Interviewer: The starting design is an 87-residue minibinder against a putative pterin-4-alpha-carbinolamine dehydratase from Actinomycetes.

The target sequence is: MADPKQTLTPEQIADAGLTGWHQEDETLTARFDTGDFATGLAFVNRVGLSAEAANHHPEILLTYPEVTVTLSSHDVGGVTSRDLALAGTVSAHAEELGVTIAAD

The binder starts as: MTLYVRRDRRGNLEILVVEDNEDEEDGSVEGFVYKNKGDDYWTAVIRIDYEDGPFIIRARTASEKEALDIIINFFSDDDPSAEVIEQ

The predicted pose of the binder on its target:
């Protein structure tokens, strides 16, 4: 089991196979095409509930027609297994709502 | 929990979150509504500081009321017993 406070290398992050998520410096970011504002709110609320349950929290930007989710482990200054786990959960919420993750 | 909606000295809205076991003076400002000069939209911000970093939600809306509603709805979904008090 990975140490939740150990920062991950770019290779380790890439090996996680998180489609649509991109590492930029100390963050892991994805963009979601939510189509309309109401769908975006529903998505954000689900992400927020999962973040509370995991005790690990993202930065979320809600704009029409897109939601951007940015993850980082600020206590250690990098991306950790906590970020990878929550990223997977966020992607699952998108799939449940029919929200498309942007391919960048 | 109780949400106090108030204005700061610049007229921007703040949402003070007070847990059931706290006095108002011990609460935390976790919501903000403002409109930057030059922008054609309002910004709602929810910011909750956690040990591993802040939880931040930013939303752009057409009106101050819409921005405020986003913040209130967020906390009310988290705690359906939440009360809202406008000051």
């Amino acid at each position: 089991m990975a140490d939740p406070k150990q920062t991950l290398t770019p290779e380790q992050i890439a090996d996680a196979g998180l489609t649509g998520w991109h590492q930029e410096d100390e963050t892991l970011t994805a963009r979601f095409d939510t189509g309309d504002f109401a769908t975006g709110l529903a998505f954000v609320n689900r992400v927020g509930l999962s973040a509370e349950a995991a005790n690990h929290h993202p930065e979320i930007l809600l704009t029409y027609p897109e939601v951007t989710v940015t993850l980082s482990s600020h206590d250690v200054g990098g991306v950790t297994s906590r970020d990878l786990a929550l990223a997977g959960t966020v992607s699952a919420h998108a799939e449940e709502l029919g929200v498309t993750i942007a391919a960048d | 929990m109780t949400l106090y909606v108030r204005r700061d000295r610049r007229g921007n809205l703040e949402i003070l979150v007070v847990e059931d076991n706290e006095d108002e003076e011990d609460g935390s400002v976790e919501g903000f509504v403002y409109k930057n000069k030059g922008d054609d939209y309002w910004t709602a911000v929810i910011r909750i500081d956690y040990e591993d970093g802040p939880f931040i939600i930013r939303a752009r809306t057409a009106s101050e009321k819409e921005a405020l509603d986003i913040i209130i709805n967020f906390f009310s979904d988290d705690d359906p017993s939440a009360e809202v008090i406008e000051q």

How does it sit?

Designer: Its fifth strand pairs with a target strand, through backbone hydrogen bonds from binder I56, R58 and R60 to target P58, I60 and L62. The preceding loop reaches target E52, H56, H57 and H74, while the binder's helix meets target F37 and N45. All structures and binding effects here are computed, not measured.

Interviewer: What do I48R and R60Q do together?

Designer: The predicted effect is positive, so this candidate becomes the parent, the design that further edits build on. In the binder's fourth strand, R48 grazes target E52, where isoleucine had no steady contact. Q60 keeps the backbone bond to target L62 and the contact with T63. Neither edit can be credited alone.

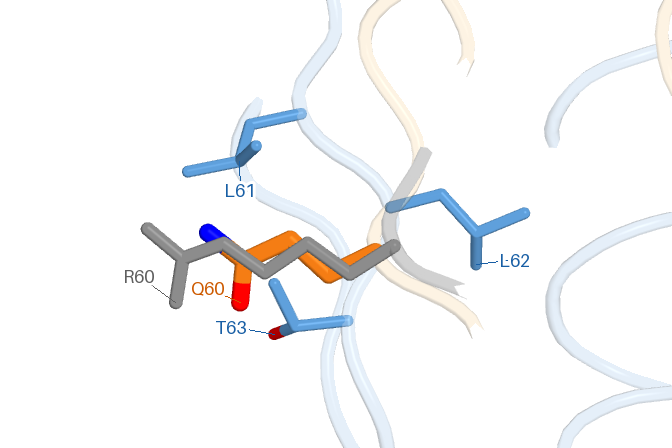
R60Q beside target L61, L62 and T63, with the old side chain gray, the new one orange and target residues blue. Here and below, any dashes link polar atoms that lie close in one sampled model; the text counts only contacts that most of the models share.

Interviewer: And R58M?

Designer: It is strongly disfavored by the calculation. In the parent, R58 makes backbone bonds to target I60 and L62; with methionine, the binder cannot be placed reliably. Methionine has the same backbone groups, so losing the positive charge near target E59 may be the cause.

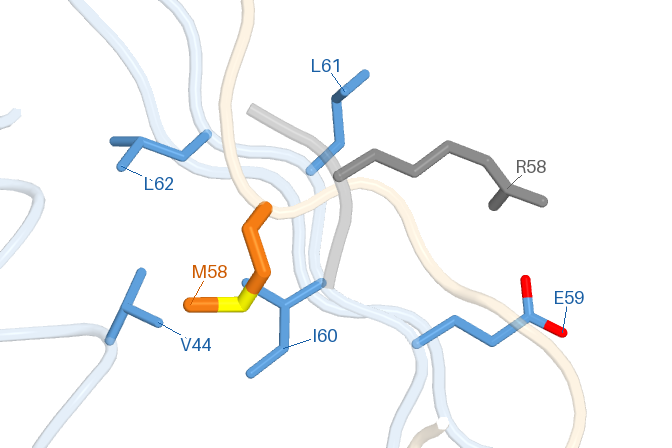
R58M overlaid on the parent's pose, near target E59, I60 and L62.

Interviewer: How about Y50T with I56L?

Designer: That is a poorer predicted binder. The parent's Y50 hydrogen-bonds to target E52 and rests against H57, while its I56 pairs with the target backbone and touches E59. The candidate's placement is uncertain, so the contacts cannot say which edit hurts.

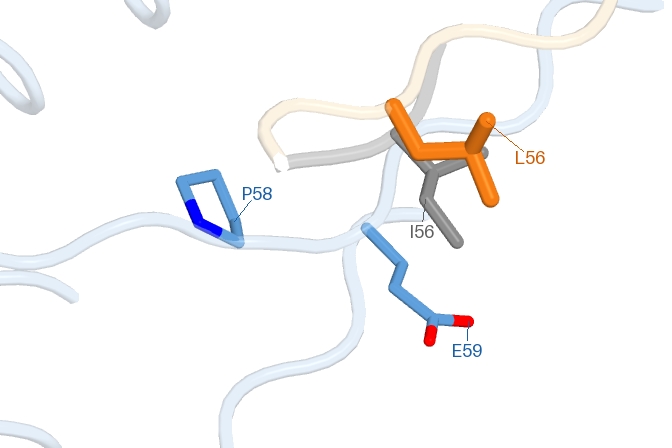
I56L beside target P58 and E59.

Interviewer: What does D77L do in the helix?

Designer: It is predicted to strengthen binding, and it is carried forward. Aspartate's hydrogen bond to target N45 gives way to leucine packing against the same residue. Binder F55, I70 and F74 also gain contacts with target E52, L41 and G48, respectively. Removing the charge may let the helix settle against a largely nonpolar surface.

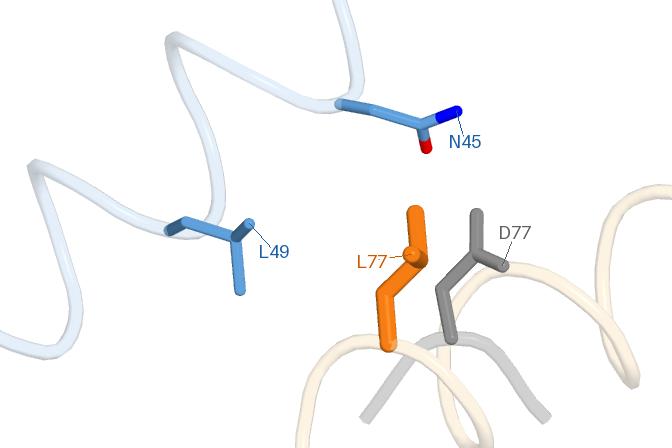
D77L beside target N45 and L49.

Interviewer: What about D52L and P54W in the loop?

Designer: The predicted effect is strongly negative. The parent's D52 hydrogen-bonds to target H56 and the H74 backbone, touches D75 and forms a salt bridge with R82; its P54 leans on target H74. No dependable arrangement emerges for the candidate. Two bulky hydrophobic groups may suit this polar patch poorly.

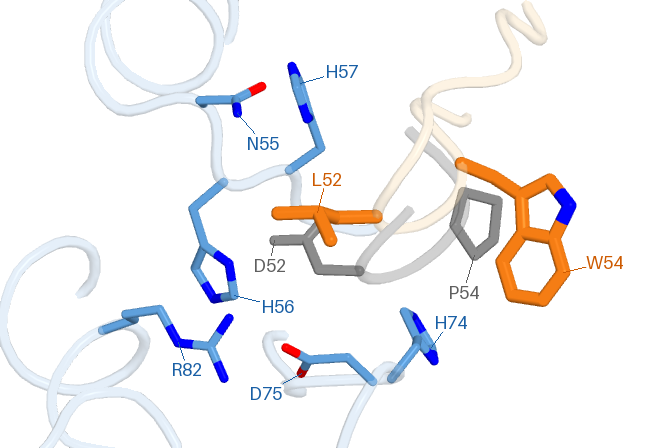
D52L and P54W near target H56, H74, D75 and R82.

Interviewer: And I57M with R58L?

Designer: They are predicted to weaken binding greatly. Binder I57 normally nestles against target V44 and I60, next to the backbone bonds made by binder R58. The new contacts are too uncertain to read. Losing arginine may again matter, though methionine could contribute.

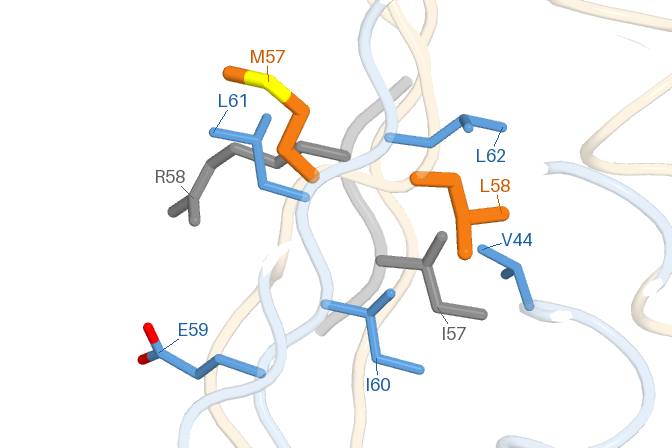
I57M and R58L overlaid on the parent's pose, near target V44, E59, I60 and L62.

Interviewer: How does F55R fare?

Designer: It gives a much poorer predicted binder. Phenylalanine spans target G48, E52, H57 and P58. Arginine keeps H57 and forms a salt bridge with E52, but loses the other two. Meanwhile, binder R48 loses its own bridge to target E52, and binder F74 leaves target G48. The edit seems to sacrifice packing merely to swap salt bridges.

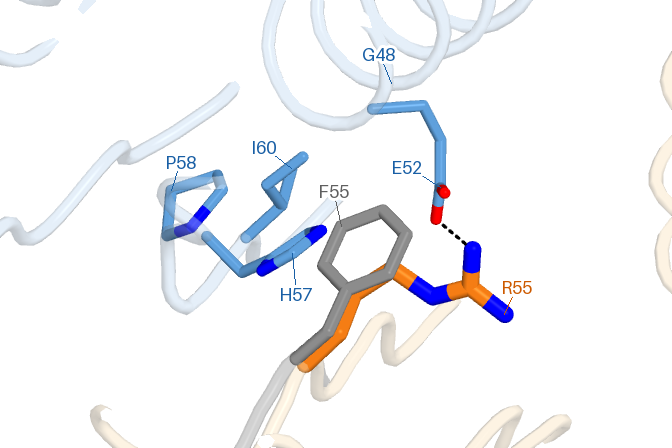
F55R among target G48, E52, H57 and P58.

Interviewer: What happens with D52S and D78L?

Designer: The calculation strongly favors them, and both enter the parent. Binder S52 keeps the backbone bond to target H74 and the contact with D75, giving up H56 and R82. In the helix, L78 lies against target L49 and E52, which aspartate only brushed, and binder L77 now reaches L49 too. Replacing an acid beside a leucine and a glutamate plausibly adds packing and relieves repulsion, but neither edit is isolated.

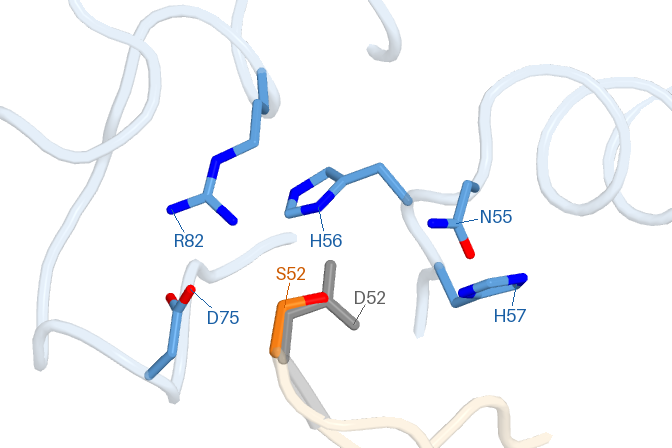
D52S near target H56, D75 and R82.

Interviewer: And Y50R?

Designer: It is predicted to be harmful. Arginine still touches target H57 and replaces the hydrogen bond to E52 with a salt bridge, so the contacts alone don't explain the loss. Perhaps a flat aromatic ring fits the histidine better.

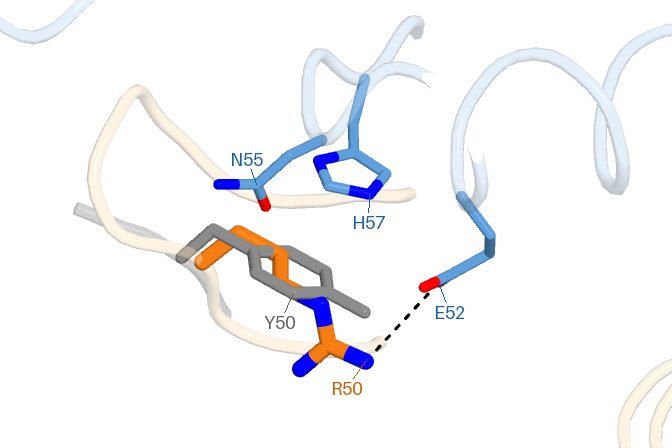
Y50R beside target E52, N55 and H57.

Interviewer: What about I56V with F74D?

Designer: That pair is heavily disfavored by the calculation, leaving the binding arrangement unresolved. In the parent, I56 lies against target E59, and the helix's F74 covers target G48. Valine shortens one side chain, while aspartate puts a charge where a ring met glycine's exposed backbone. Either could be costly.

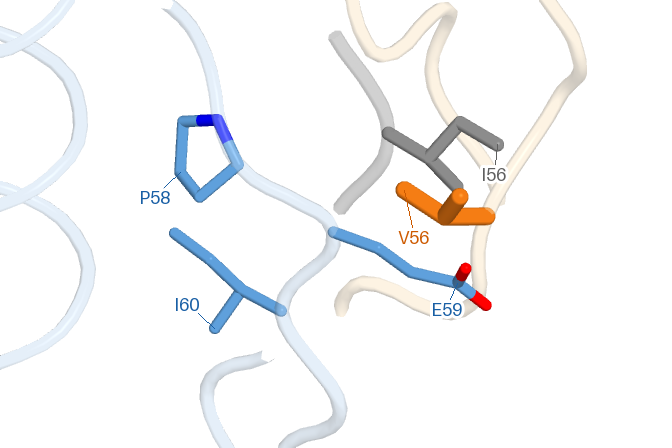
I56V overlaid on the parent's pose, beside target P58, E59 and I60.

Interviewer: How do A59G and I70F do?

Designer: Their predicted effect is negative, and large. Binder A59 sits against target L62, which glycine hardly reaches. At binder position 70, phenylalanine keeps target L41 but trades F37 for L62. Glycine may also loosen the pairing strand.

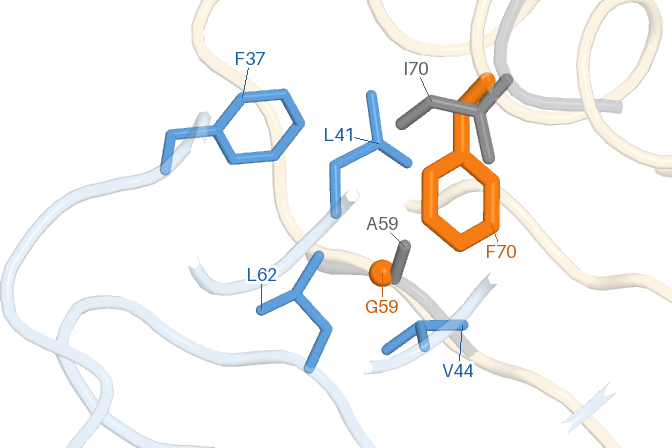
I70F and A59G near target F37, L41, V44 and L62.

Interviewer: And Y50M with A59Y?

Designer: This candidate is a far poorer predicted binder. Methionine stays against target H57 but loses the hydrogen bond to E52. Binder Y59 reaches target L41 and V44 as well as L62. Extra contacts need not help: the ring may crowd the site, or the lost bond may outweigh them.

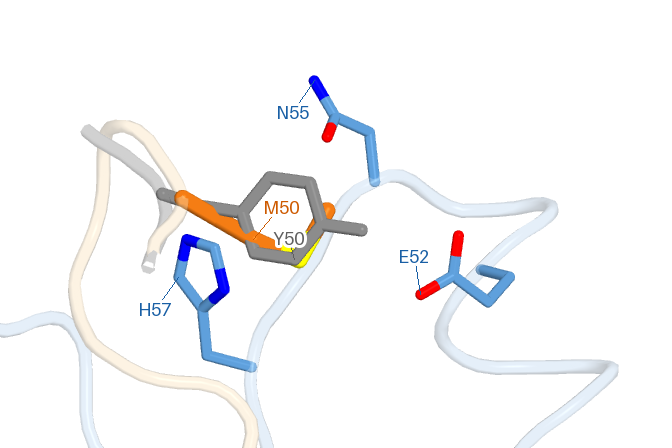
Y50M beside target E52, N55 and H57.

Interviewer: What do R48A and I57T do?

Designer: They are predicted to be very harmful. Alanine removes the salt bridge to target E52, and threonine keeps target I60 but loses V44. Neighbors shift too: binder S52 trades target D75 for H56, and binder F55 trades target E52 for I60. Both the missing charge and a polar group in a hydrophobic spot are plausible causes.

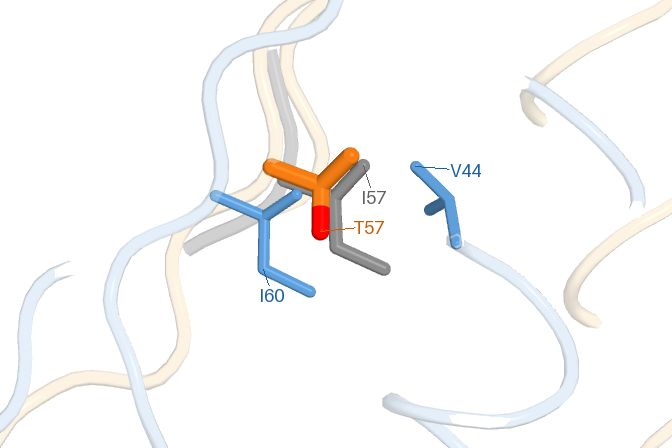
I57T beside target V44 and I60.

Interviewer: What about F55W with L78I?

Designer: Binding is predicted to weaken sharply. Tryptophan keeps phenylalanine's contacts, adding target A51 and a hydrogen bond to the P58 backbone. However, binder I56 loses its own bond to P58, and binder I57 and S52 lose target V44 and D75, respectively. Binder I78 only skims target L49 and E52. The larger ring may pry the strands apart, and isoleucine may fit less well than leucine.

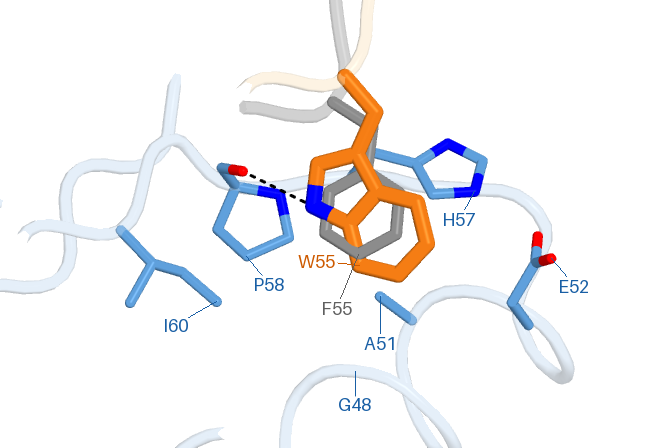
F55W among target G48, A51, E52, H57 and P58.

Interviewer: And F55L with I70Y?

Designer: The calculation strongly disfavors this candidate. Leucine holds target H57 and P58 but releases G48 and E52. Tyrosine retains target L41 without F37, and binder L77 loses target L49. Packing thins along both strand and helix, so blame cannot be assigned to one edit.

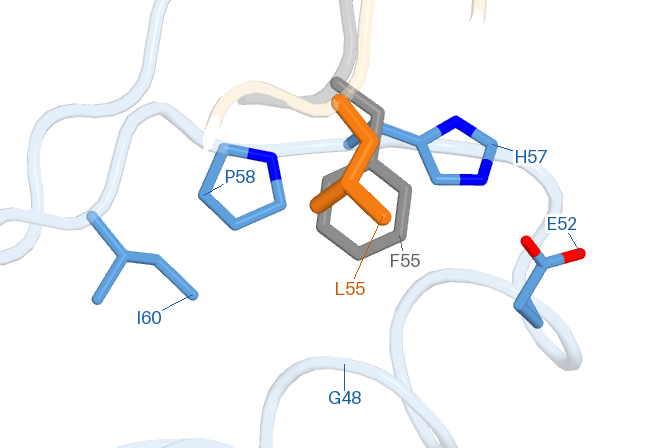
F55L near target G48, E52, H57 and P58.

Interviewer: What happens with S52A and F55D?

Designer: The predicted effect is very negative. Alanine loses serine's backbone bond to target H74 and its contact with D75. Of phenylalanine's partners, aspartate keeps only a faint touch on target P58. Binder I56 gains target H57, but binder Y50 lets go of target E52 and H57, and binder P54 leaves target H74. An acid near target E52 may be repelled, pulling the loop away, though alanine could share the blame.

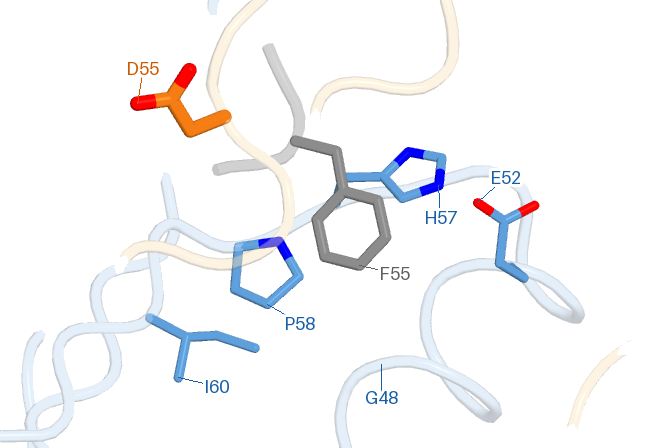
F55D near target G48, E52, H57 and P58.

Interviewer: How about F55L with A59V?

Designer: That is a better predicted binder, and both edits are kept. Leucine gives up target G48 but retains E52, H57 and P58. Valine touches target L62, as alanine did, and adds F37. Binder Y50 and F74 gain packing against target E52 and L49, respectively. Valine suits strands and may fill a small gap, though its share is not isolated. Leucine's effect at 55 may depend on the accompanying edit.

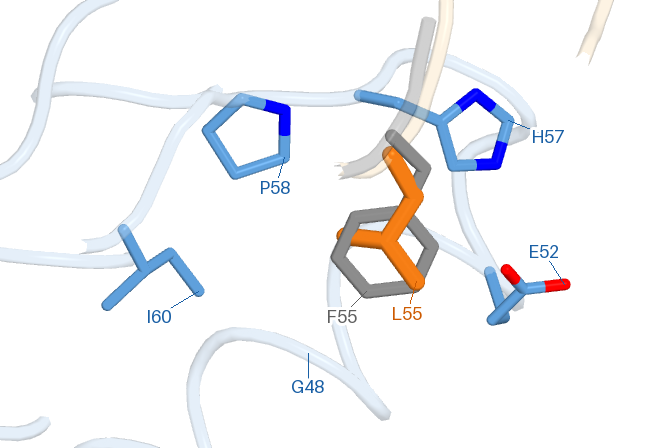
F55L beside target G48, E52, H57 and P58.

Interviewer: Which design comes out best?

Designer: That last candidate, a far better predicted binder than the start. It carries I48R, D52S, F55L, A59V, R60Q, D77L and D78L.

Its sequence is: MTLYVRRDRRGNLEILVVEDNEDEEDGSVEGFVYKNKGDDYWTAVIRRDYESGPLIIRVQTASEKEALDIIINFFSLLDPSAEVIEQ

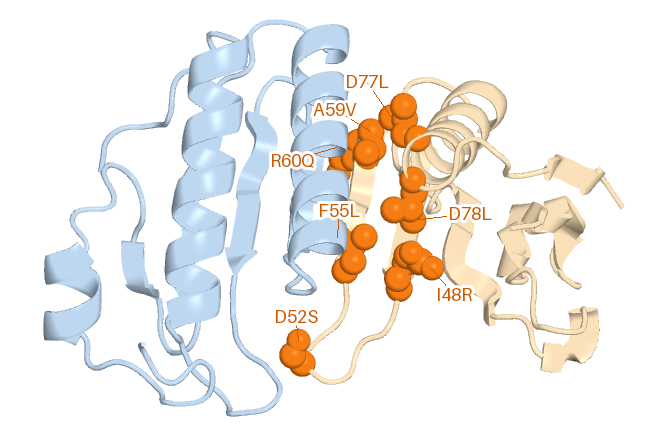
The whole final complex, with the target pale blue, the binder pale orange and side chains that differ from the start as orange spheres.

Interviewer: What does this target want from a binder?

Designer: The predictions favor a strand that pairs with target P58, I60 and L62 through binder positions 56, 58 and 60. They prefer arginine at 58, beside target E59, and moderately sized hydrophobic neighbors: leucine or phenylalanine at 55, isoleucine at 56 and 57, and valine at 59. On the binder's helix, they favor a nonpolar face of I70, F74, L77 and L78 over target F37, L41, N45, G48 and L49. Binder R48 and Y50 supply partners for target E52, and a small polar residue at binder 52 suits the patch around target H74.

The calculation argues against acids on that helix face, a charge at 55, and replacing binder R58 or Y50. Candidates with larger rings at 54, 55, 59 or 70 also fare poorly, though each carries a second edit, so that warning is less certain.